A minibinder for a Bacillota helix-turn-helix protein

The surface this binder covers belongs to a DNA-binding helix-turn-helix protein from Bacillota. It spans helices and loops, with lysines and arginines set among hydrophobic side chains. The binder is a helical miniprotein of 81 residues. Every structure and binding effect described here is computed rather than measured.

Target sequence: MTYKIYIWKGGDDMQISLRAARVNAELTLIEAAKKIGIGKDTLMKWEKNSGLVNPIFQERISAAYDMPIDYIFFGPKTRI

Starting binder: MLDEEERKYVRELKRYVRSEKAVSKKVRRDFAEAIAEETADRLRMAKKKGLSREEFRENLLAILKAMRRDWEEIAEAAKAQ

Predicted complex (target, then binder):
């Protein structure tokens, strides 16, 4: 089965949330955490605020999800 | 805006998460909040990007079903401990 969840629309600000990236990779929270090499609680926190993810782990996530790092939003969901 | 079916799905999913007492109160609360936040993000993205009603619904339900599956794994792990 090659179905992929398409959860954002094209344009210059073409980034998806960290959670959406994982869902597109067809990984559960526990599977993804194991593949990245972190705890599931850590990944859950990062999915709520992906600005917590430092560059080293951003690269690991990109590799684990087989998704270019630029497609994934790594930043705070601020009030502004 | 969420339609009635989408609001019901979100409400029932949050209730399902909150009812699993094998998982700590903090984790139950944090996951229910994550569901609400994800729903709000989908709405914001749909407005910003001009998604059709159908694209929005498909996107929202797909990610909420994935979160339900995540919750089932978390709950199962908690019961095994």
């Amino acid at each position: 089965m090659t179905y992929k969840i398409y959860i954002w629309k094209g344009g210059d600000d073409m980034q998806i949330s960290l959670r959406a990236a994982r869902v597109n990779a067809e990984l559960t929270l526990i599977e993804a955490a194991k593949k990245i090499g972190i705890g599931k609680d850590t990944l859950m926190k990062w999915e709520k605020n992906s600005g917590l993810v430092n560059p080293i782990f951003q690269e690991r996530i990109s590799a684990a999800y087989d998704m270019p790092i630029d497609y994934i939003f790594f930043g705070p969901k601020t009030r502004i | 805006m969420l339609d009635e079916e989408e609001r019901k799905y979100v409400r029932e999913l949050k209730r399902y998460v909150r009812s699993e007492k094998a998982v700590s109160k903090k984790v139950r609360r944090d996951f229910a909040e994550a569901i609400a936040e994800e729903t709000a993000d989908r709405l914001r993205m749909a407005k910003k990007k001009g998604l059709s009603r159908e694209e929005f619904r498909e996107n929202l339900l797909a990610i909420l079903k994935a979160m339900r599956r995540d919750w089932e794994e978390i709950a199962e792990a908690a019961k095994a401990q």

In the starting model, Glu33, Glu38 and Asp41 on binder helix 2 form salt bridges with target Lys48, Arg19 and Lys77, respectively. Binder helix 3 lies against target Ile5, Ala20 and Val23. Each variant carries mutations made on the baseline, meaning the best binder so far.

1. Problem: Would Asp30Tyr+Met45Leu make the binder better? Solution: Probably, yes, by a large predicted margin. On binder helix 2, Asp30 only grazes target Lys48, whereas Tyr30 rests against target Met44, Lys45 and Lys48. Leu45 reaches target Trp8, where methionine had no lasting contact, and binder Glu37 gains a salt bridge to target Lys48. Both new side chains plausibly bury more nonpolar surface, so neither can take sole credit. This variant becomes the baseline.

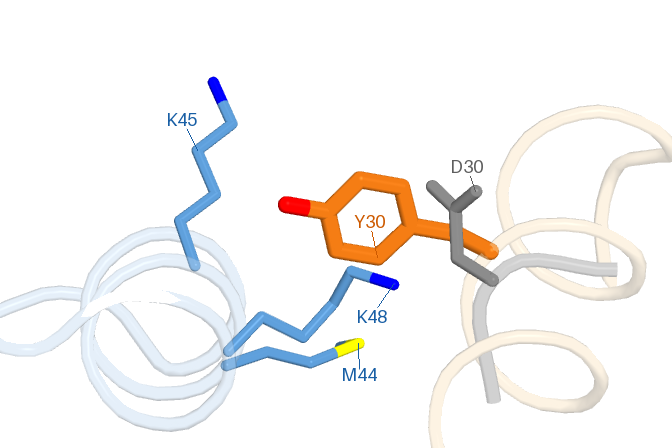
Asp30Tyr is shown with the old side chain in gray, the new one in orange, and target Met44, Lys45 and Lys48 in blue. Here and below, any dashes link polar atoms that lie close in one sampled model; a bond that most other predictions lack is treated as absent in the text.

2. Problem: Compared with the baseline, does Asp41Phe+Lys49Arg improve binding? Solution: Yes, predicted binding improves. Binder position 41, on helix 2, trades its salt bridge with target Lys77 for ring packing against target Ser17, Lys77 and Ile80, while binder Glu38 takes over the pairing with that lysine. Arg49 gives up lysine's contacts with target Trp8 and Asp13 and only brushes Ile7. The ring's packing may explain the gain, though it is not tested alone. Both mutations are kept.

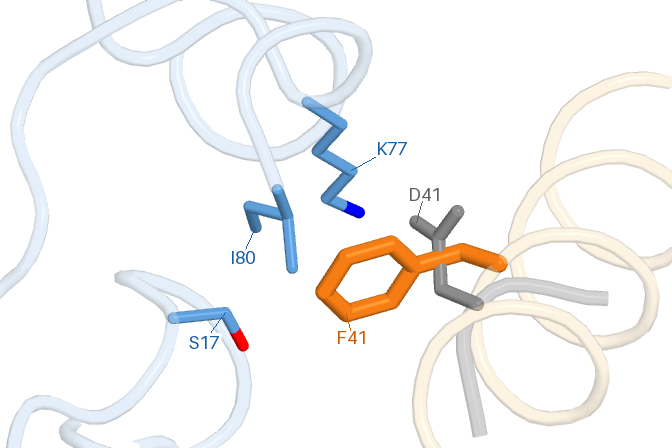
Asp41Phe is shown beside target Ser17, Lys77 and Ile80.

3. Problem: Is binding gained or reduced with Arg42Ala+Lys48Arg+Lys65Asn? Solution: Gained, according to the prediction. Ala42 drops a hydrogen bond to target Ser17, binder position 48 moves from target Ile80 to Asp13, and position 65 on helix 3 still makes no lasting contact. The binder shifts, so that its Tyr30 hydrogen-bonds to target Arg19 and the Met44 backbone, and its Glu38 to target Ser17. The benefit may come from this repositioning, despite some lost contacts. All three mutations carry forward.

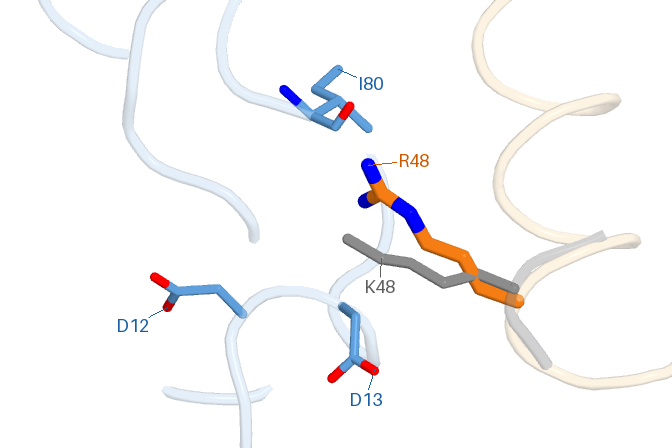
Lys48Arg is shown with target Asp12, Asp13 and Ile80, the old binder laid onto the new pose.

4. Problem: Would Phe41His+Arg49Tyr make the binder better? Solution: Probably not; it looks far worse in the model. Baseline Phe41 nestles among target Ile16, Ser17, Phe73, Lys77 and Ile80, but the smaller, more polar histidine retains only Ser17. Tyr49 touches target Gly10 and Met14, losing arginine's hydrogen bond to the target Tyr6 backbone. Binder Tyr30 also loses its hydrogen bonds, and new contacts with target Lys9 apparently cannot compensate. The baseline stands.

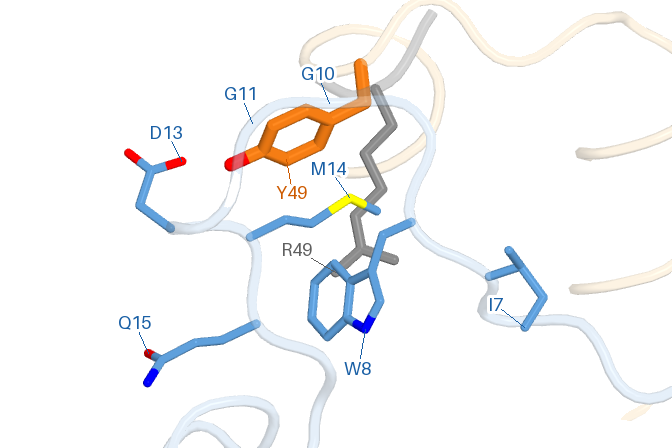
Arg49Tyr is shown near target Trp8, Gly10 and Met14.

5. Problem: Does the Tyr30Phe+Arg49Trp+Ile63Asn variant bind better than the baseline? Solution: No, predicted binding declines sharply. Phe30 still lies against the target but lacks the hydroxyl for hydrogen bonding to Arg19 and Met44 there. Trp49 loses the bond to the target Tyr6 backbone, and on helix 3, polar Asn63 gives up isoleucine's snug fit with target Ile5 and Ala20. Any of these losses could matter, and none of the mutations is kept.

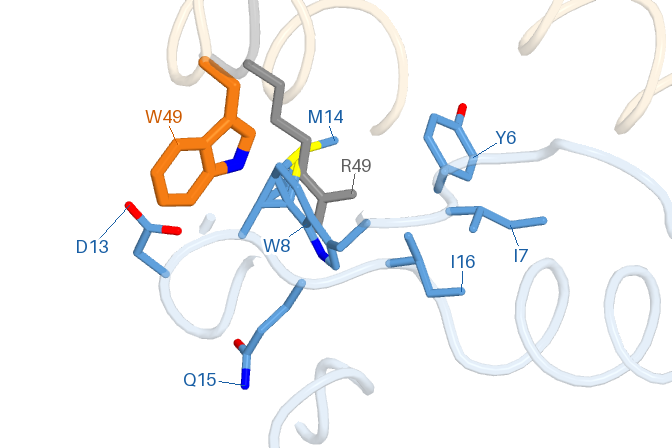
Arg49Trp is shown with target Tyr6, Trp8, Asp13 and Met14.

6. Problem: Is binding gained or reduced with Ala34Asp+Arg48Lys? Solution: Greatly reduced, in the prediction. On helix 2, Asp34 forms salt bridges with target Arg19 and Lys77, where alanine hardly met the target, and binder position 48 stays against target Asp13. However, binder Tyr30 loses its hold on target Arg19 and Met44. The aspartate may compete for that arginine, so an attractive charge pair could cost more than it adds. The baseline is unchanged.

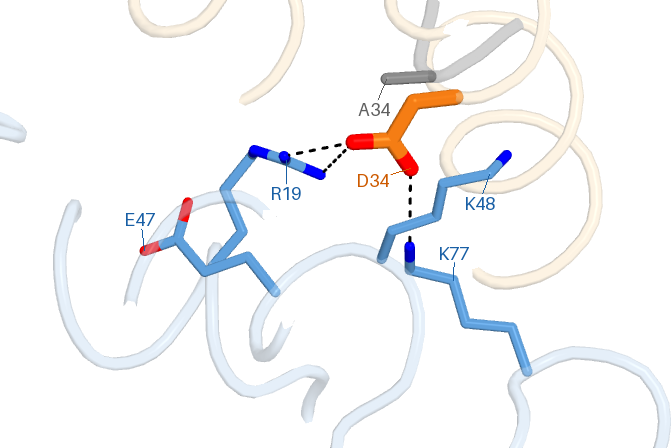
Ala34Asp is shown among target Arg19, Glu47, Lys48 and Lys77.

7. Problem: Would Tyr30Glu+Arg48Glu make the binder better? Solution: Probably not; the computed result is far worse. Glu30 merely skims target Lys48, losing tyrosine's packing and hydrogen bonds, and neighboring binder Phe31 leaves target Met44. Glu48 touches target Met14 instead of Asp13, perhaps because like charges repel. Nearby positive charge does not seem enough to make an acid a substitute for the ring. The variant is set aside.

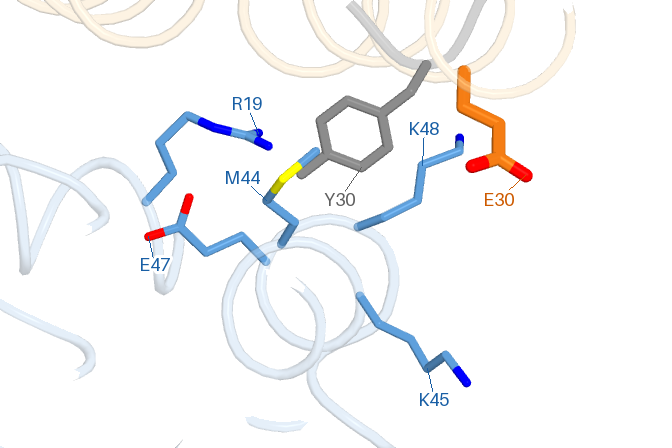
Tyr30Glu is shown facing target Arg19, Met44 and Lys48.

8. Problem: Against the baseline, is binding improved by Tyr30Glu+Arg49Lys+Asn59Phe? Solution: No, modelled binding declines. Glu30 retains only target Lys48, and binder Phe31 again leaves target Met44. Lys49 keeps target Trp8 and Met14 but misses the Tyr6 backbone. On helix 3, Phe59 adds target Ala20 to the existing Ile5 contact. That may soften the loss, although the other differences from the previous variant prevent a firm conclusion. The baseline stays.

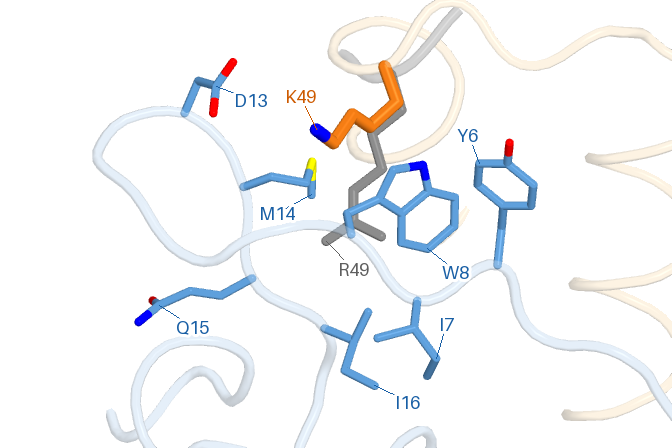
Arg49Lys is shown beside target Tyr6, Trp8 and Met14.

9. Problem: Is binding gained or reduced with Glu33Gln+Met67Gln? Solution: Reduced, and the predicted loss is large. In the baseline, binder Glu33 pairs with target Lys48, and binder Met67 on helix 3 lies against target Arg19. Glutamine removes the charge from one and makes the other more polar. The variant cannot be placed reliably on the target, so its contacts offer no explanation, and it is not kept.

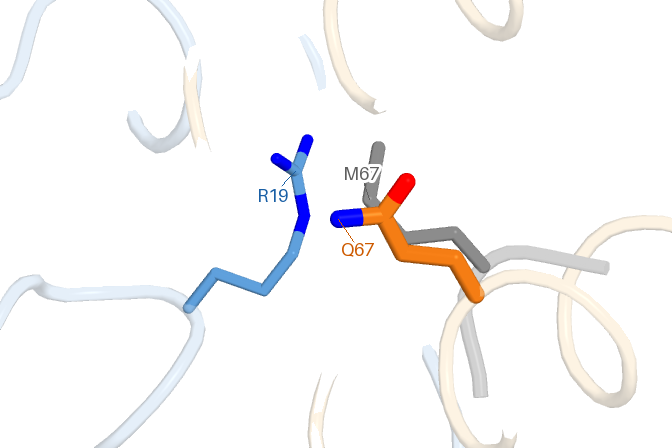
Met67Gln is shown next to target Arg19.

10. Problem: Would Glu38Gln+Leu51Phe make the binder better? Solution: Probably not; it is predicted to be far worse. Baseline Glu38 forms salt bridges with target Arg19 and Lys77 and a hydrogen bond with Ser17, while Leu51, in a binder loop, touches target Tyr6. Neutral glutamine cannot form those bridges, and phenylalanine might crowd the loop. Both explanations are tentative because the variant's position on the target is uncertain. The baseline holds.

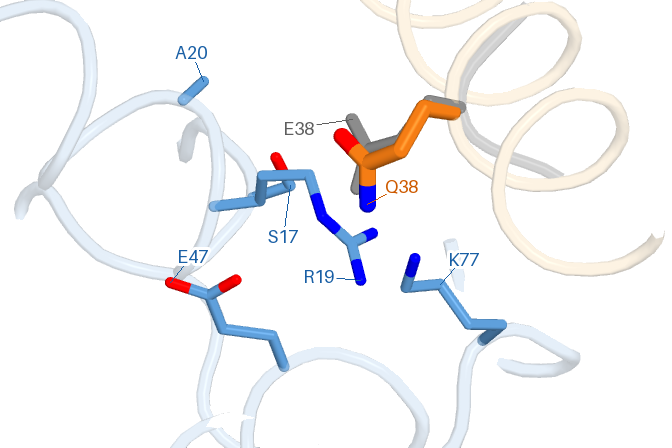
Glu38Gln is shown with target Ser17, Arg19 and Lys77, the variant laid onto the earlier design's pose.

11. Problem: Does Glu37Arg+Met67Gln improve on the baseline's binding? Solution: No, expected binding falls steeply. Binder Glu37 pairs with target Lys48, so arginine would put a positive charge beside another. The methionine that rests on target Arg19 is also replaced again. No dependable arrangement of the complex emerges, and since Met67Gln each time accompanies the loss of an acid, its own effect is unresolved. Neither mutation is retained.

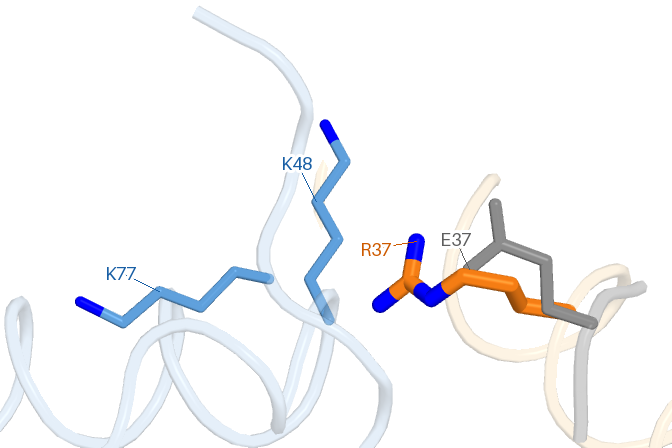
Glu37Arg is shown near target Lys48 and Lys77.

12. Problem: Is binding gained or reduced with Phe41Leu+Ile63Phe? Solution: Reduced, the model suggests. Leu41 leaves the target patch around Ile16, Phe73 and Ile80 and only grazes Trp8. Phe63 meets target Arg19 and Val23 in place of Ile5 and Ala20. The binder shifts, and target Met44 loses binder Phe31, Ile74 and the hydrogen bond from Tyr30. Both mutations preserve hydrophobic character, which suggests that shape matters too. The baseline remains.

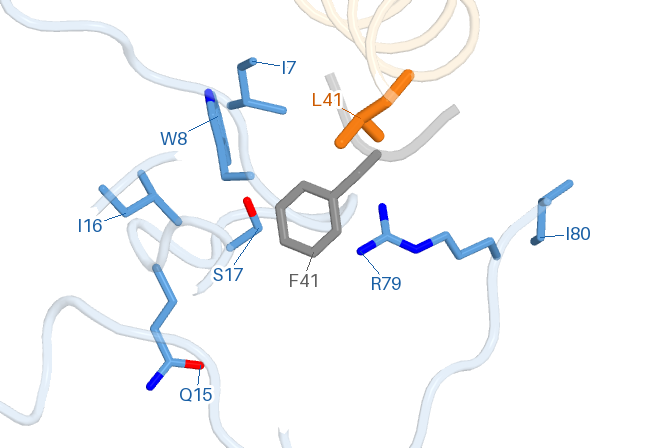
Phe41Leu is shown with target Trp8, Ile16, Ser17 and Ile80.

13. Problem: Would Tyr30Asp+Phe41Glu+Arg49Lys make the binder better? Solution: Probably not; the prediction is much poorer. Asp30 forms a salt bridge with target Lys48, but binder Glu33 and Glu37 lose theirs. Glu41 leaves phenylalanine's patch and scarcely reaches target Met14, while Lys49 exchanges the bond to the target Tyr6 backbone for a salt bridge with Asp12. The new charge pairs seem a poor return for the aromatic contacts. The variant is dropped.

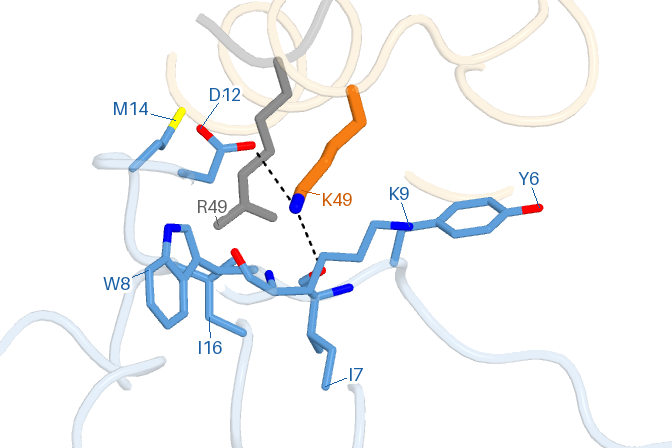
Arg49Lys is shown near target Tyr6, Trp8 and Asp12.

14. Problem: Compared with the baseline, does Tyr30Asp+Phe41Asp+Arg49Lys bind better? Solution: No, computed binding is far weaker. Asp41 makes only glancing contact with target Met14 and Ser17. Asp30 and Lys49 again pair with target Lys48 and Asp12, and binder Phe31, Glu33 and Glu37 lose their packing or salt bridges. The shorter acid appears no more able than glutamate to replace the ring at position 41. The baseline is retained.

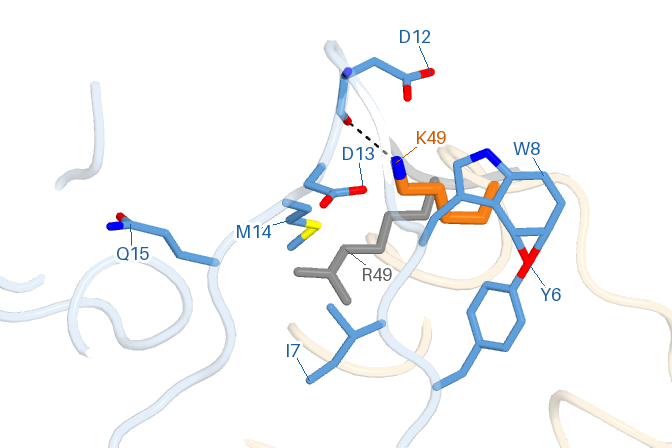
Arg49Lys is shown alongside target Trp8, Asp12, Asp13 and Met14.

15. Problem: Is binding gained or reduced with Tyr30Asp+Phe41Asp? Solution: Strongly reduced, by prediction. These restored starting residues form salt bridges with target Lys48 and Lys77, but the broad ring contacts vanish, as do the bridges from binder Glu33 and Glu37. Binder Arg49 is still present, so replacing the two aromatics with aspartate is enough for a large loss without any mutation at position 49. The baseline keeps both rings.

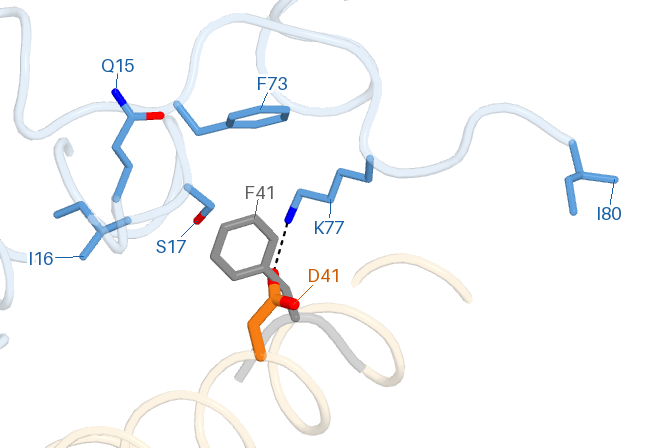
Phe41Asp is shown among target Ile16, Ser17, Phe73, Lys77 and Ile80.

16. Problem: Would Phe41Arg+Arg48Trp make the binder better? Solution: Probably not; it looks far worse when modelled. Arg41 finds no stable partner, plausibly because its charge suits neither the hydrophobic patch nor target Lys77. Trp48 lies on target Met14 instead of Asp13. Binder Glu38 also loses its links to target Ser17 and Lys77, and added contacts along binder helix 3 do not appear to offset this. Neither mutation carries forward.

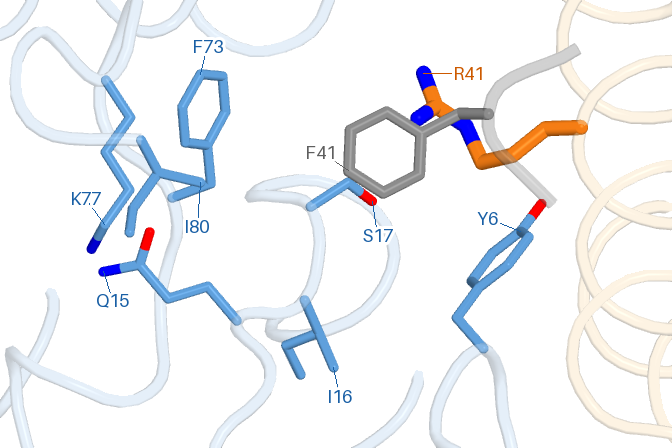
Phe41Arg is shown with target Ile16, Phe73, Lys77 and Ile80.

17. Problem: Does Glu33Tyr+Glu37Gln+Glu73Thr improve binding over the baseline? Solution: No, predicted binding declines greatly. Both salt bridges to target Lys48 disappear: Tyr33 makes no lasting contact, and Gln37 hydrogen-bonds to that lysine's backbone instead. Binder Glu38 also loses target Lys77. Position 73 on helix 3 only brushes the target before and after, so the lost charges on helix 2 are the likelier cause. The baseline stands.

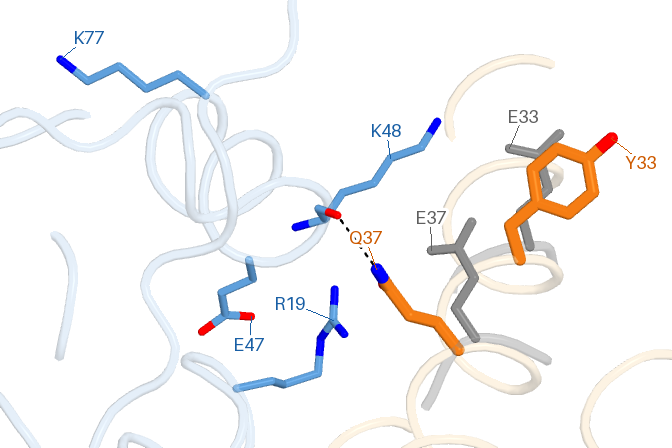
Glu37Gln and Glu33Tyr are shown with target Arg19, Glu47, Lys48 and Lys77.

The best design overall is variant 3, which carries Asp30Tyr+Asp41Phe+Arg42Ala+Met45Leu+Lys48Arg+Lys49Arg+Lys65Asn. It is predicted to bind far better than the starting binder, and its interface is modelled with confidence.

Final binder: MLDEEERKYVRELKRYVRSEKAVSKKVRRYFAEAIAEETAFALRLAKRRGLSREEFRENLLAILNAMRRDWEEIAEAAKAQ

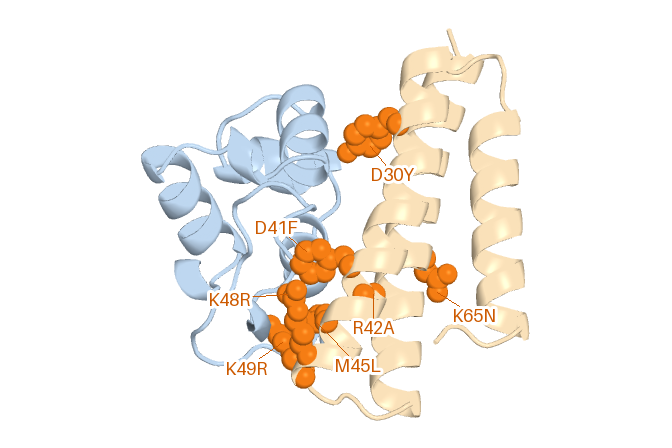
The final complex is shown with the target in pale blue, the binder in pale orange, and side chains that differ from the start as orange spheres.

The predictions favor two aromatic anchors on binder helix 2. Tyrosine at 30 lies against target Met44 and Lys48 while hydrogen-bonding to Arg19 and the Met44 backbone. Phenylalanine at 41 covers the target patch around Ile16, Phe73 and Ile80. Between them, the models favor glutamates at 33, 37 and 38 to pair with target Lys48, Arg19 and Lys77. Arginine at binder position 49 reaches the target Tyr6 backbone, while helix 3 supplies nonpolar Ile63 and Met67 and a salt bridge from Asp70 to target Arg22.

Because every variant combines mutations, these individual preferences are inferences. The predictions disfavor putting charged or smaller side chains in place of the anchors, neutralizing or reversing the glutamates, and adding an acid at 34 that may disturb Tyr30. On this target, they favor salt bridges that accompany the aromatic packing and leave it intact.